# Mutational analysis of a minibinder against ferredoxin

The starting design was an 86-residue minibinder modelled against ferredoxin, with its first strand, a neighbouring loop and its first helix facing the target.

Target sequence: MIRLLMHSFDGTPHPLQGNEGQSVLDVAVQAGVAGIDGDCGGQLTCATCHVIVDPEWRDRLPPPVADETDMLDFAATPAGPGSRLACQLRLSMALDGLSLRLPRSQY

Starting binder sequence: GKVKVFELILPFKRPPRPRIHLEVWREGGIFFAEIELSKGLRKSDAREKVEKHREKRIKLLQKRGVSLEDAERLVRELERAVERLQ

In silico complex, binder last:
């Protein structure tokens, strides 16, 4: 079981738990976290699972593939340092304790 | 056969959660668009969504091998589809 901490834009913490192999999007949607939808279901054809990874975790993640970087250009909140698509972040034991924030909006 | 070059969903938050679905395909050196607009989509909302990031769409199509002329034509097809809404 792998723990996440996701903050809504207003700062509200959402401690989440998931299993290895699930995406961050899967876990957030299953828990009903508002502010993240993933309208394309992780197919990299939308940017509504935009998250901002906290600085201490950014270098511990695998780098995004070009398609993820391209799709982030369409995020409603402009992508910046630490921006990722939650559907592309797979839980592993190395990421236990991962912390990240939701942007102002996905639309 | 045809190859999908680009796909983008432009979703709307407000129920019934309509969306604009754009697929761009290549076949025999020709690029063409398949465009689906959800039932109930308002023209003004669709216009705003399509205009946002217009230049980014053109640039991404070019990155996928579509000429500027073809990219602009495909984006105009999307804009025309929006203008046919109620």
């Amino acid at each position: 079981m792998i723990r996440l901490l996701m903050h809504s834009f207003d700062g509200t913490p959402h401690p989440l738990q998931g299993n290895e192999g699930q995406s961050v999007l899967d876990v957030a949607v299953q828990a009903g976290v508002a502010g993240i939808d993933g309208d394309c279901g992780g197919q990299l054809t939308c940017a509504t699972c935009h998250v901002i990874v906290d600085p201490e975790w950014r270098d511990r993640l695998p780098p995004p593939v070009a398609d993820e970087t391209d799709m982030l250009d369409f995020a409603a909140t402009p992508a910046g340092p630490g921006s990722r698509l939650a559907c592309q972040l797979r839980l592993s034991m190395a990421l236990d304790g991962l912390s990240l924030r939701l942007p102002r909006s996905q639309y | 056969g045809k190859v999908k070059v680009f796909e983008l969903i432009l979703p709307f938050k407000r129920p019934p959660r309509p969306r604009i679905h754009l697929e761009v395909w290549r076949e025999g050196g020709i690029f063409f668009a398949e465009i689906e607009l959800s039932k109930g989509l308002r023209k003004s909302d669709a216009r705003e969504k399509v205009e946002k990031h217009r230049e980014k769409r053109i640039k991404l199509l070019q990155k996928r091998g579509v000429s500027l002329e073809d990219a602009e034509r495909l984006v105009r097809e999307l804009e025309r589809a929006v203008e046919r809404l109620q």

All structures were computed rather than measured, as was each verdict on whether a mutation strengthened binding, weakened it or left it alone.

Along the binder's strand, Glu7 rested on target Thr45, Leu8 on target Met71 and Phe74, and Pro11 on target Asp39 and Tyr107. Binder Ile9 touched target Cys40 and shared a backbone hydrogen bond with Thr45. In the binder's loop, Lys13 lay against target Tyr107, while Arg17 hydrogen-bonded to that tyrosine and formed salt bridges with target Asp37 and Asp39.

The binder's helix gathered His53, Lys56, Arg57 and Leu60 around target Phe74. Its Lys63 paired with target Asp70, and its Arg64 with Asp67 and Asp70. Each mutant was built from and compared with the reference, the best design up to that point.

## K13T and K49L

The mutant carrying K13T and K49L ranked far lower than the starting design. Binder Lys13 had lain against target Tyr107, which binder Lys49 only grazed. Threonine may have been too short to cover the ring, but the mutant could not be placed reliably, and neither mutation was tested alone.

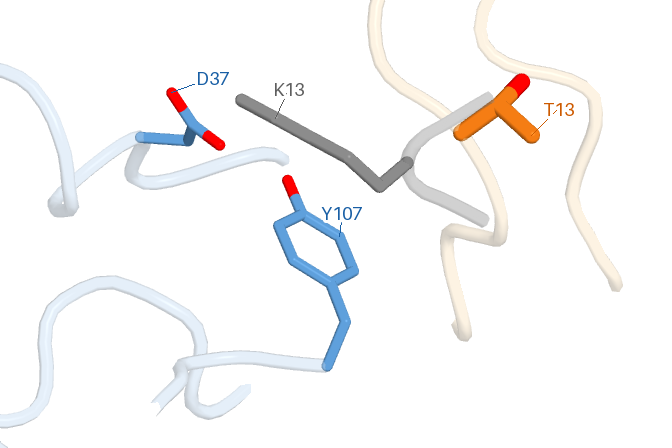
K13T laid onto the reference pose, with the old side chain in gray, the new one in orange, and target Asp37 and Tyr107 in blue. Dashes in these pictures mark polar contacts in a single prediction; the discussion ignores those that don't recur across predictions.

## K13T and K49V

Predicted affinity fell when K13T was paired with K49V. The binding geometry was again uncertain. Both mutants lacked the lysine that had lain against target Tyr107, but this drop was less severe, suggesting that the residue at binder position 49 also mattered.

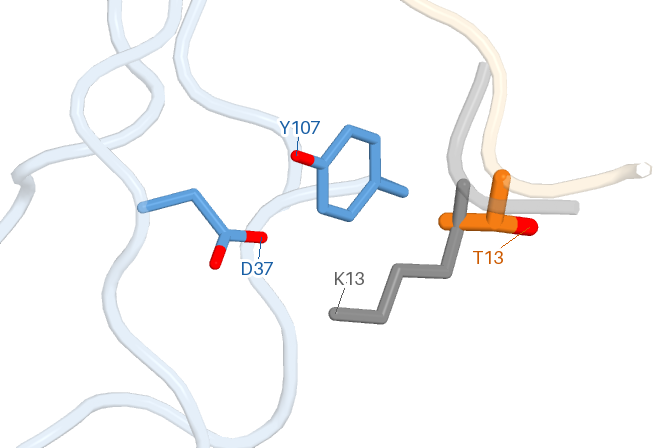
K13T overlaid on the reference pose, beside target Asp37 and Tyr107.

## R17N

On its own, R17N ranked lower than the reference. Binder Arg17 had linked target Asp37, Asp39 and Tyr107. Asparagine can form hydrogen bonds but lacks arginine's reach and charge, a plausible handicap beside an acidic loop, although there was no dependable model of the complex to confirm it.

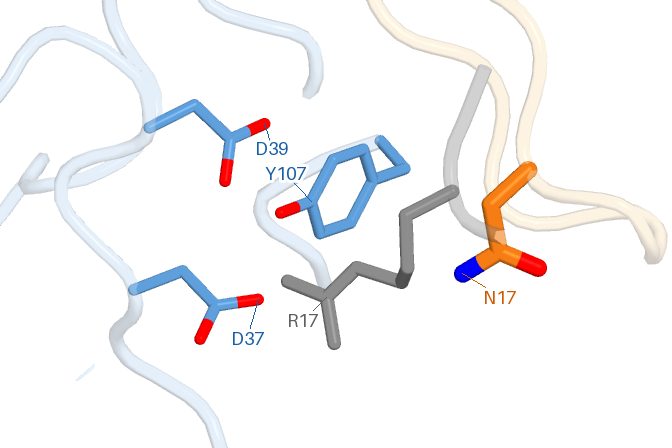
R17N with target Asp37, Asp39 and Tyr107.

## R19Y and R64E

With R19Y and R64E together, predicted affinity fell. Binder Arg19, on the second strand, had only brushed target Asp39, whereas binder Arg64 had formed salt bridges with target Asp67 and Asp70. A glutamate facing those aspartates would be expected to repel them. The mutant's placement was unresolved, however, and R19Y may have contributed.

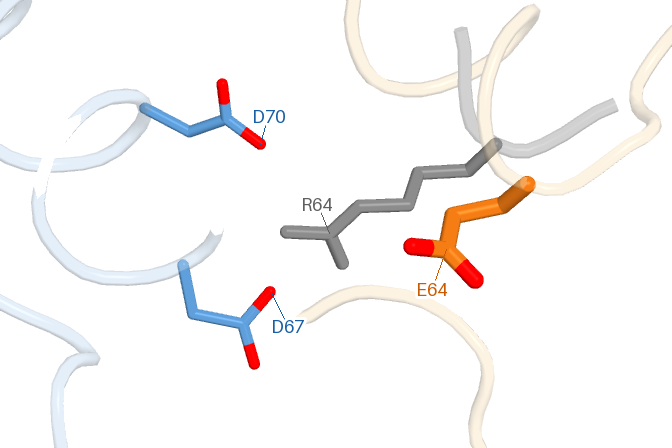
R64E with target Asp67 and Asp70.

## R17F

The R17F mutant ranked below the reference. Phenylalanine kept some of the bulk of binder Arg17 but offered no charge for target Asp37 and Asp39, and no trustworthy pose emerged. Since a small polar residue and a large nonpolar one both fared worse, the position probably benefited from arginine's long, positive side chain.

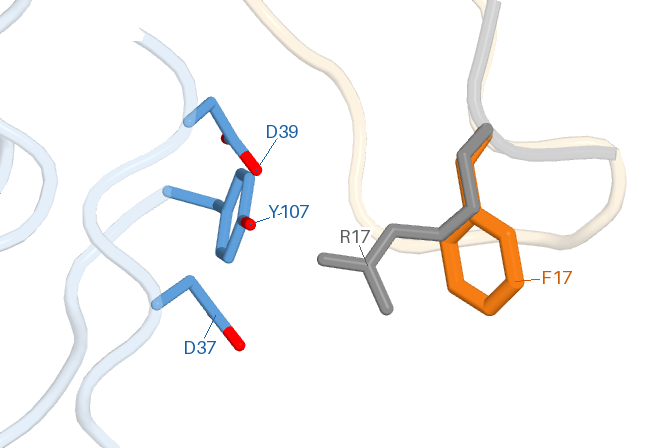
R17F with target Asp37, Asp39 and Tyr107.

## K49R

K49R left predicted affinity essentially unchanged and was not retained. Binder Lys49 had grazed target Tyr107, and the arginine found no lasting partner. Elsewhere, binder Leu10 gained contact with target Phe74, while binder Pro11 lost its contact with target Asp39 and binder Arg17 its bonds to target Asp37 and Tyr107. The gain may have offset the losses, or those particular contacts may have been dispensable.

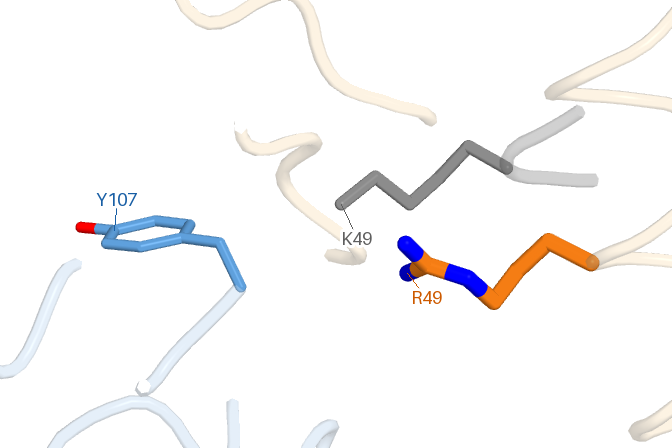
K49R with target Tyr107.

## K43R and H53F

Predicted affinity rose sharply with K43R and H53F, and this mutant became the reference. Both positions lay on the binder's first helix. Residue 43 made no persistent target contact before or after, whereas residue 53 met target Phe74 as either histidine or phenylalanine. Binder Lys49 and Lys52 also gained hydrogen bonds to the target backbone, at Tyr107 and Ala76 respectively. A less polar ring plausibly suited Phe74 better, although this comparison could not divide the credit between the mutations.

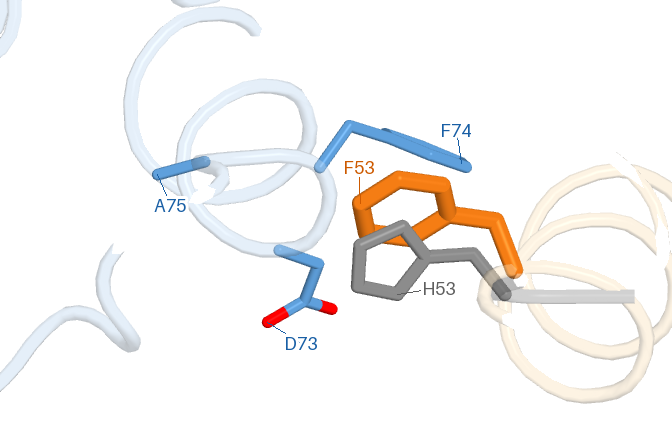
H53F with target Asp73, Phe74 and Ala75.

## F53E

F53E ranked far below the new reference. The glutamate still touched target Phe74, but binder Arg57 no longer did, and binder Lys49 and Lys52 lost their hydrogen bonds to the target backbone. A carboxylate was probably costly to bury against an aromatic ring on an already acidic helix. This single mutation showed that the predictions were sensitive to position 53 itself.

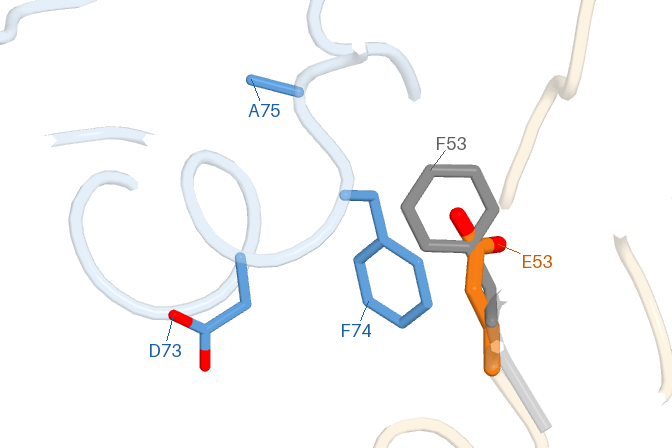
F53E with target Asp73, Phe74 and Ala75.

## E7L and R57M

The combination of E7L and R57M ranked about level with the reference and was not carried forward. Binder Leu7 rested on target Thr45 as the glutamate had, and binder Met57 took over the arginine's contact with target Phe74. Unless opposing effects cancelled, these positions seem to have contributed packing more than charge.

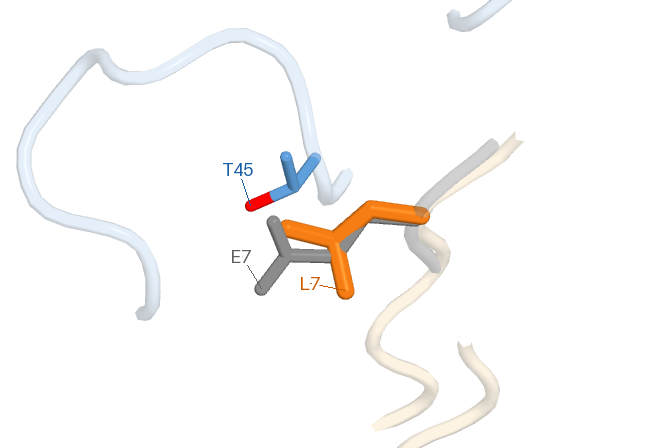
E7L with target Thr45.

## L8W and K13F

Introducing L8W and K13F caused a large fall in predicted affinity. Binder Leu8 had fitted against target Met71 and Phe74, and binder Lys13 against target Tyr107. Tryptophan may have been too bulky for the leucine's place, but the complex could not be modelled with confidence, so the cause remained open.

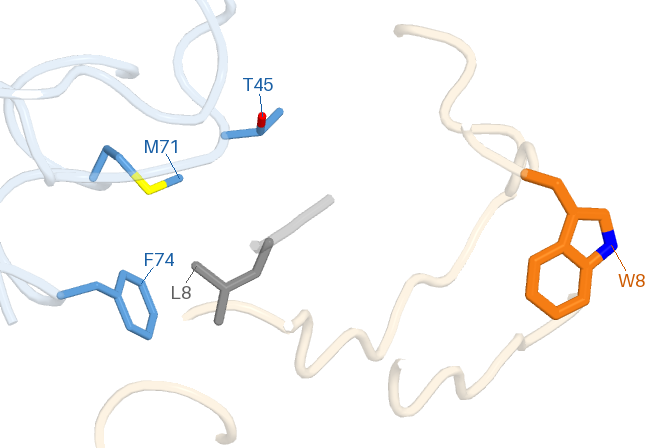
L8W superimposed on the reference pose, with target Thr45, Met71 and Phe74.

## L60V

L60V ranked higher and joined K43R and H53F in the reference. From the binder's helix, valine contacted target Asp70 and Phe74 just as leucine had, so the contacts did not explain the gain. One possibility is that a shorter hydrophobic side chain let the helix settle more comfortably against the target.

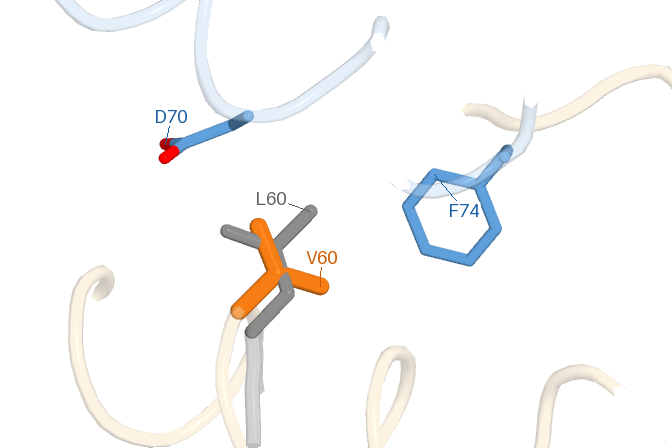
L60V with target Asp70 and Phe74.

## L8W and R17H

The mutant combining L8W with R17H ranked far lower. Binder Trp8 kept leucine's contact with target Phe74 but lost that with Met71. Binder His17 had no stable partner, whereas the reference arginine had paired with target Asp37 and hydrogen-bonded to Tyr107. The loss at position 17 was consistent with the earlier replacements there, but either mutation could have driven the fall.

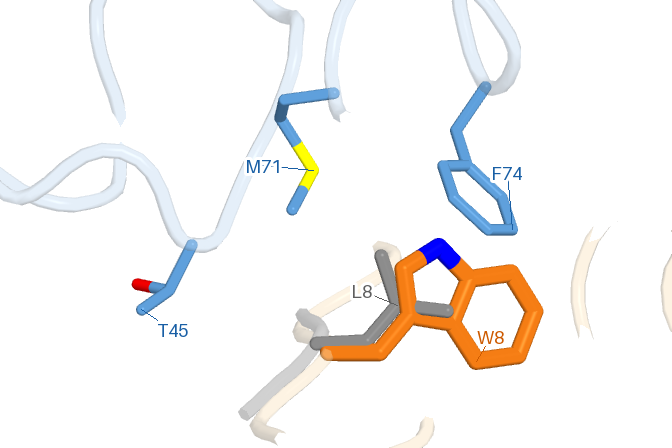
L8W with target Thr45, Met71 and Phe74.

## D45E

With D45E, predicted affinity rose, and the mutation was added to the reference. Neither aspartate nor glutamate at this position of the binder's helix engaged the target steadily, but binder Lys59 gained a salt bridge with target Asp73. Glutamate favors helical structure more than aspartate does, so the benefit may have come indirectly, through the helix bearing the contact residues.

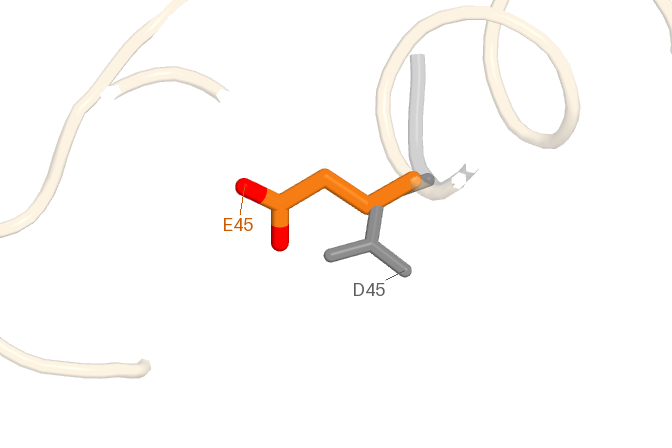
D45E, with no target residue near enough to be drawn.

## I9G and K52R

A steep fall in predicted affinity followed I9G and K52R. Binder Ile9 had both packed against target Thr45 and shared a backbone hydrogen bond with it, while binder Lys52 had bonded to the backbone of target Ala76. Glycine can still form backbone bonds, but it offers no side chain for packing and tends to loosen a strand. That explanation was tentative, because the pose was uncertain and K52R was not tested separately.

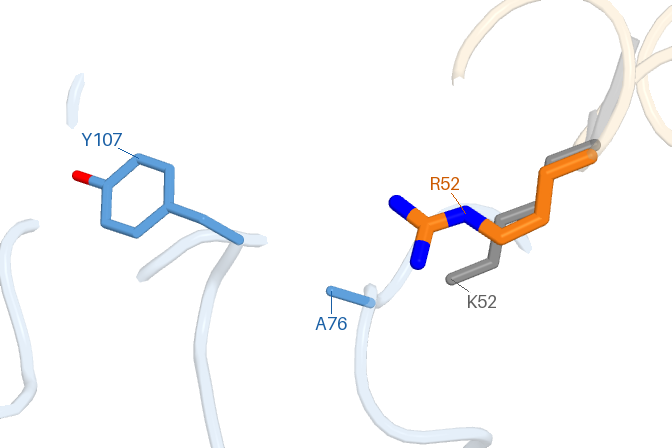
K52R laid onto the reference pose, with target Ala76 and Tyr107.

## P11Y

P11Y ranked much lower than the reference. Binder Pro11 had nestled among target Asp39, Thr48 and Tyr107, and the mutant had no well-defined position on the target. Tyrosine may have overfilled this site, or the binder may have depended on proline's restriction of the backbone.

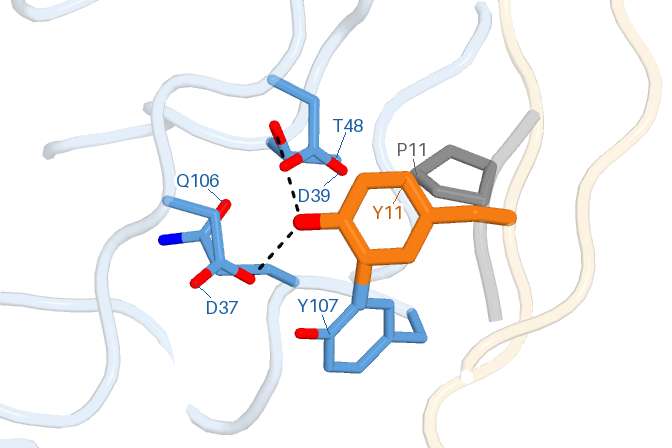
P11Y with target Asp37, Asp39, Thr48, Gln106 and Tyr107.

## F53Y

Predicted affinity fell sharply with F53Y. Binder Tyr53 preserved the contact with target Phe74 and added a hydrogen bond to its backbone, so the contacts alone did not account for the result. Stripping water from the hydroxyl may have cost more than the bond returned, or the extra atom may have strained the fit. Together with the histidine and glutamate results, this suggested a preference for a nonpolar ring.

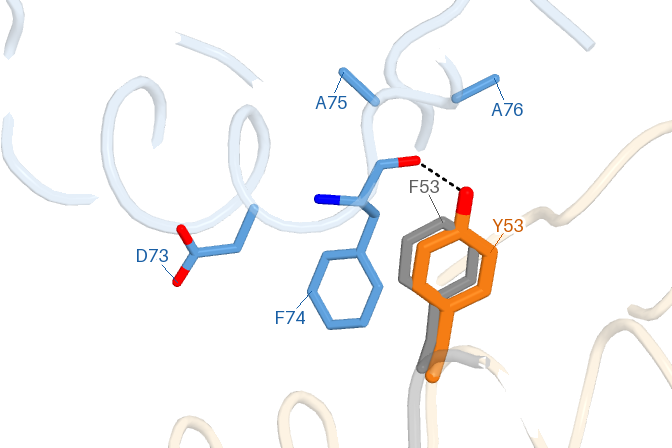
F53Y with target Asp73, Phe74, Ala75 and Ala76.

## V60Y

The V60Y mutant ranked far lower. Binder Tyr60 retained valine's contacts with target Asp70 and Phe74, and also touched and hydrogen-bonded to target Asp73. The added contacts gave no reason for a fall, but the order of valine above leucine, with tyrosine far below valine, suggested that space here was limited.

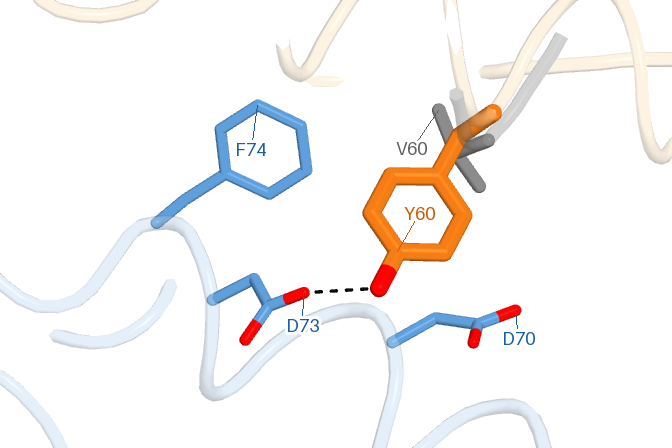
V60Y with target Asp70, Asp73 and Phe74.

## The final design and the target's preferences

The best design carried K43R, D45E, H53F and L60V. It ranked far higher than the starting design, and its interface was predicted with confidence.

Final binder sequence: GKVKVFELILPFKRPPRPRIHLEVWREGGIFFAEIELSKGLRRSEAREKVEKFREKRIKVLQKRGVSLEDAERLVRELERAVERLQ

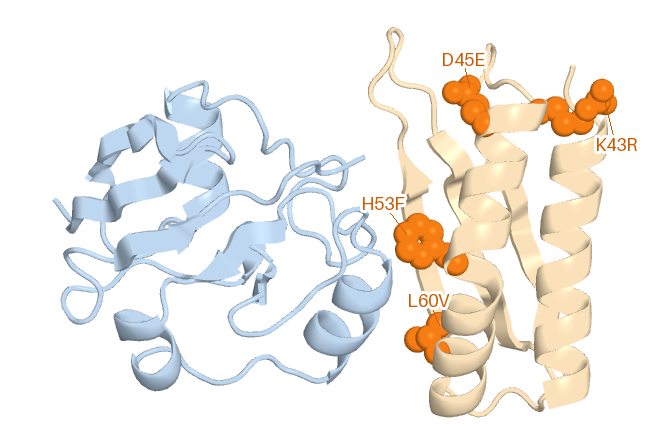
The final complex, with the target in pale blue, the binder in pale orange and the side chains that differ from the start as orange spheres.

The predictions favored closely fitted nonpolar side chains around target Phe74: phenylalanine at binder position 53, a compact valine at 60, and leucine at 8, which together with binder Phe6 also covered target Met71. On the strand, they favored keeping binder Ile9 against target Thr45 and binder Pro11 beside target Tyr107, with the loop's Lys13 nearby. The evidence for positions 8, 9 and 13 came only from paired mutations.

Around this core, the favored binder met the target's acids with positive charge, setting Arg17 against target Asp37, Lys59 against Asp73, Lys63 against Asp70, and Arg64 against Asp67 and Asp70. Of these, only Arg17 was tested alone. Binder Lys49 and Lys52 bonded to the target backbone, glutamate was preferred to aspartate at binder position 45 outside the interface, and positions 7 and 57 jointly tolerated hydrophobic replacements.

The predictions argued against removing the binder's arginine at 17, placing a polar or acidic group at 53, or putting a bulky tyrosine at 11 or 60. Less directly, they disfavored tryptophan at 8, glycine at 9 and an acid at 64. Near target Phe74, they favored a nonpolar side chain of suitable size over a larger one offering an extra hydrogen bond.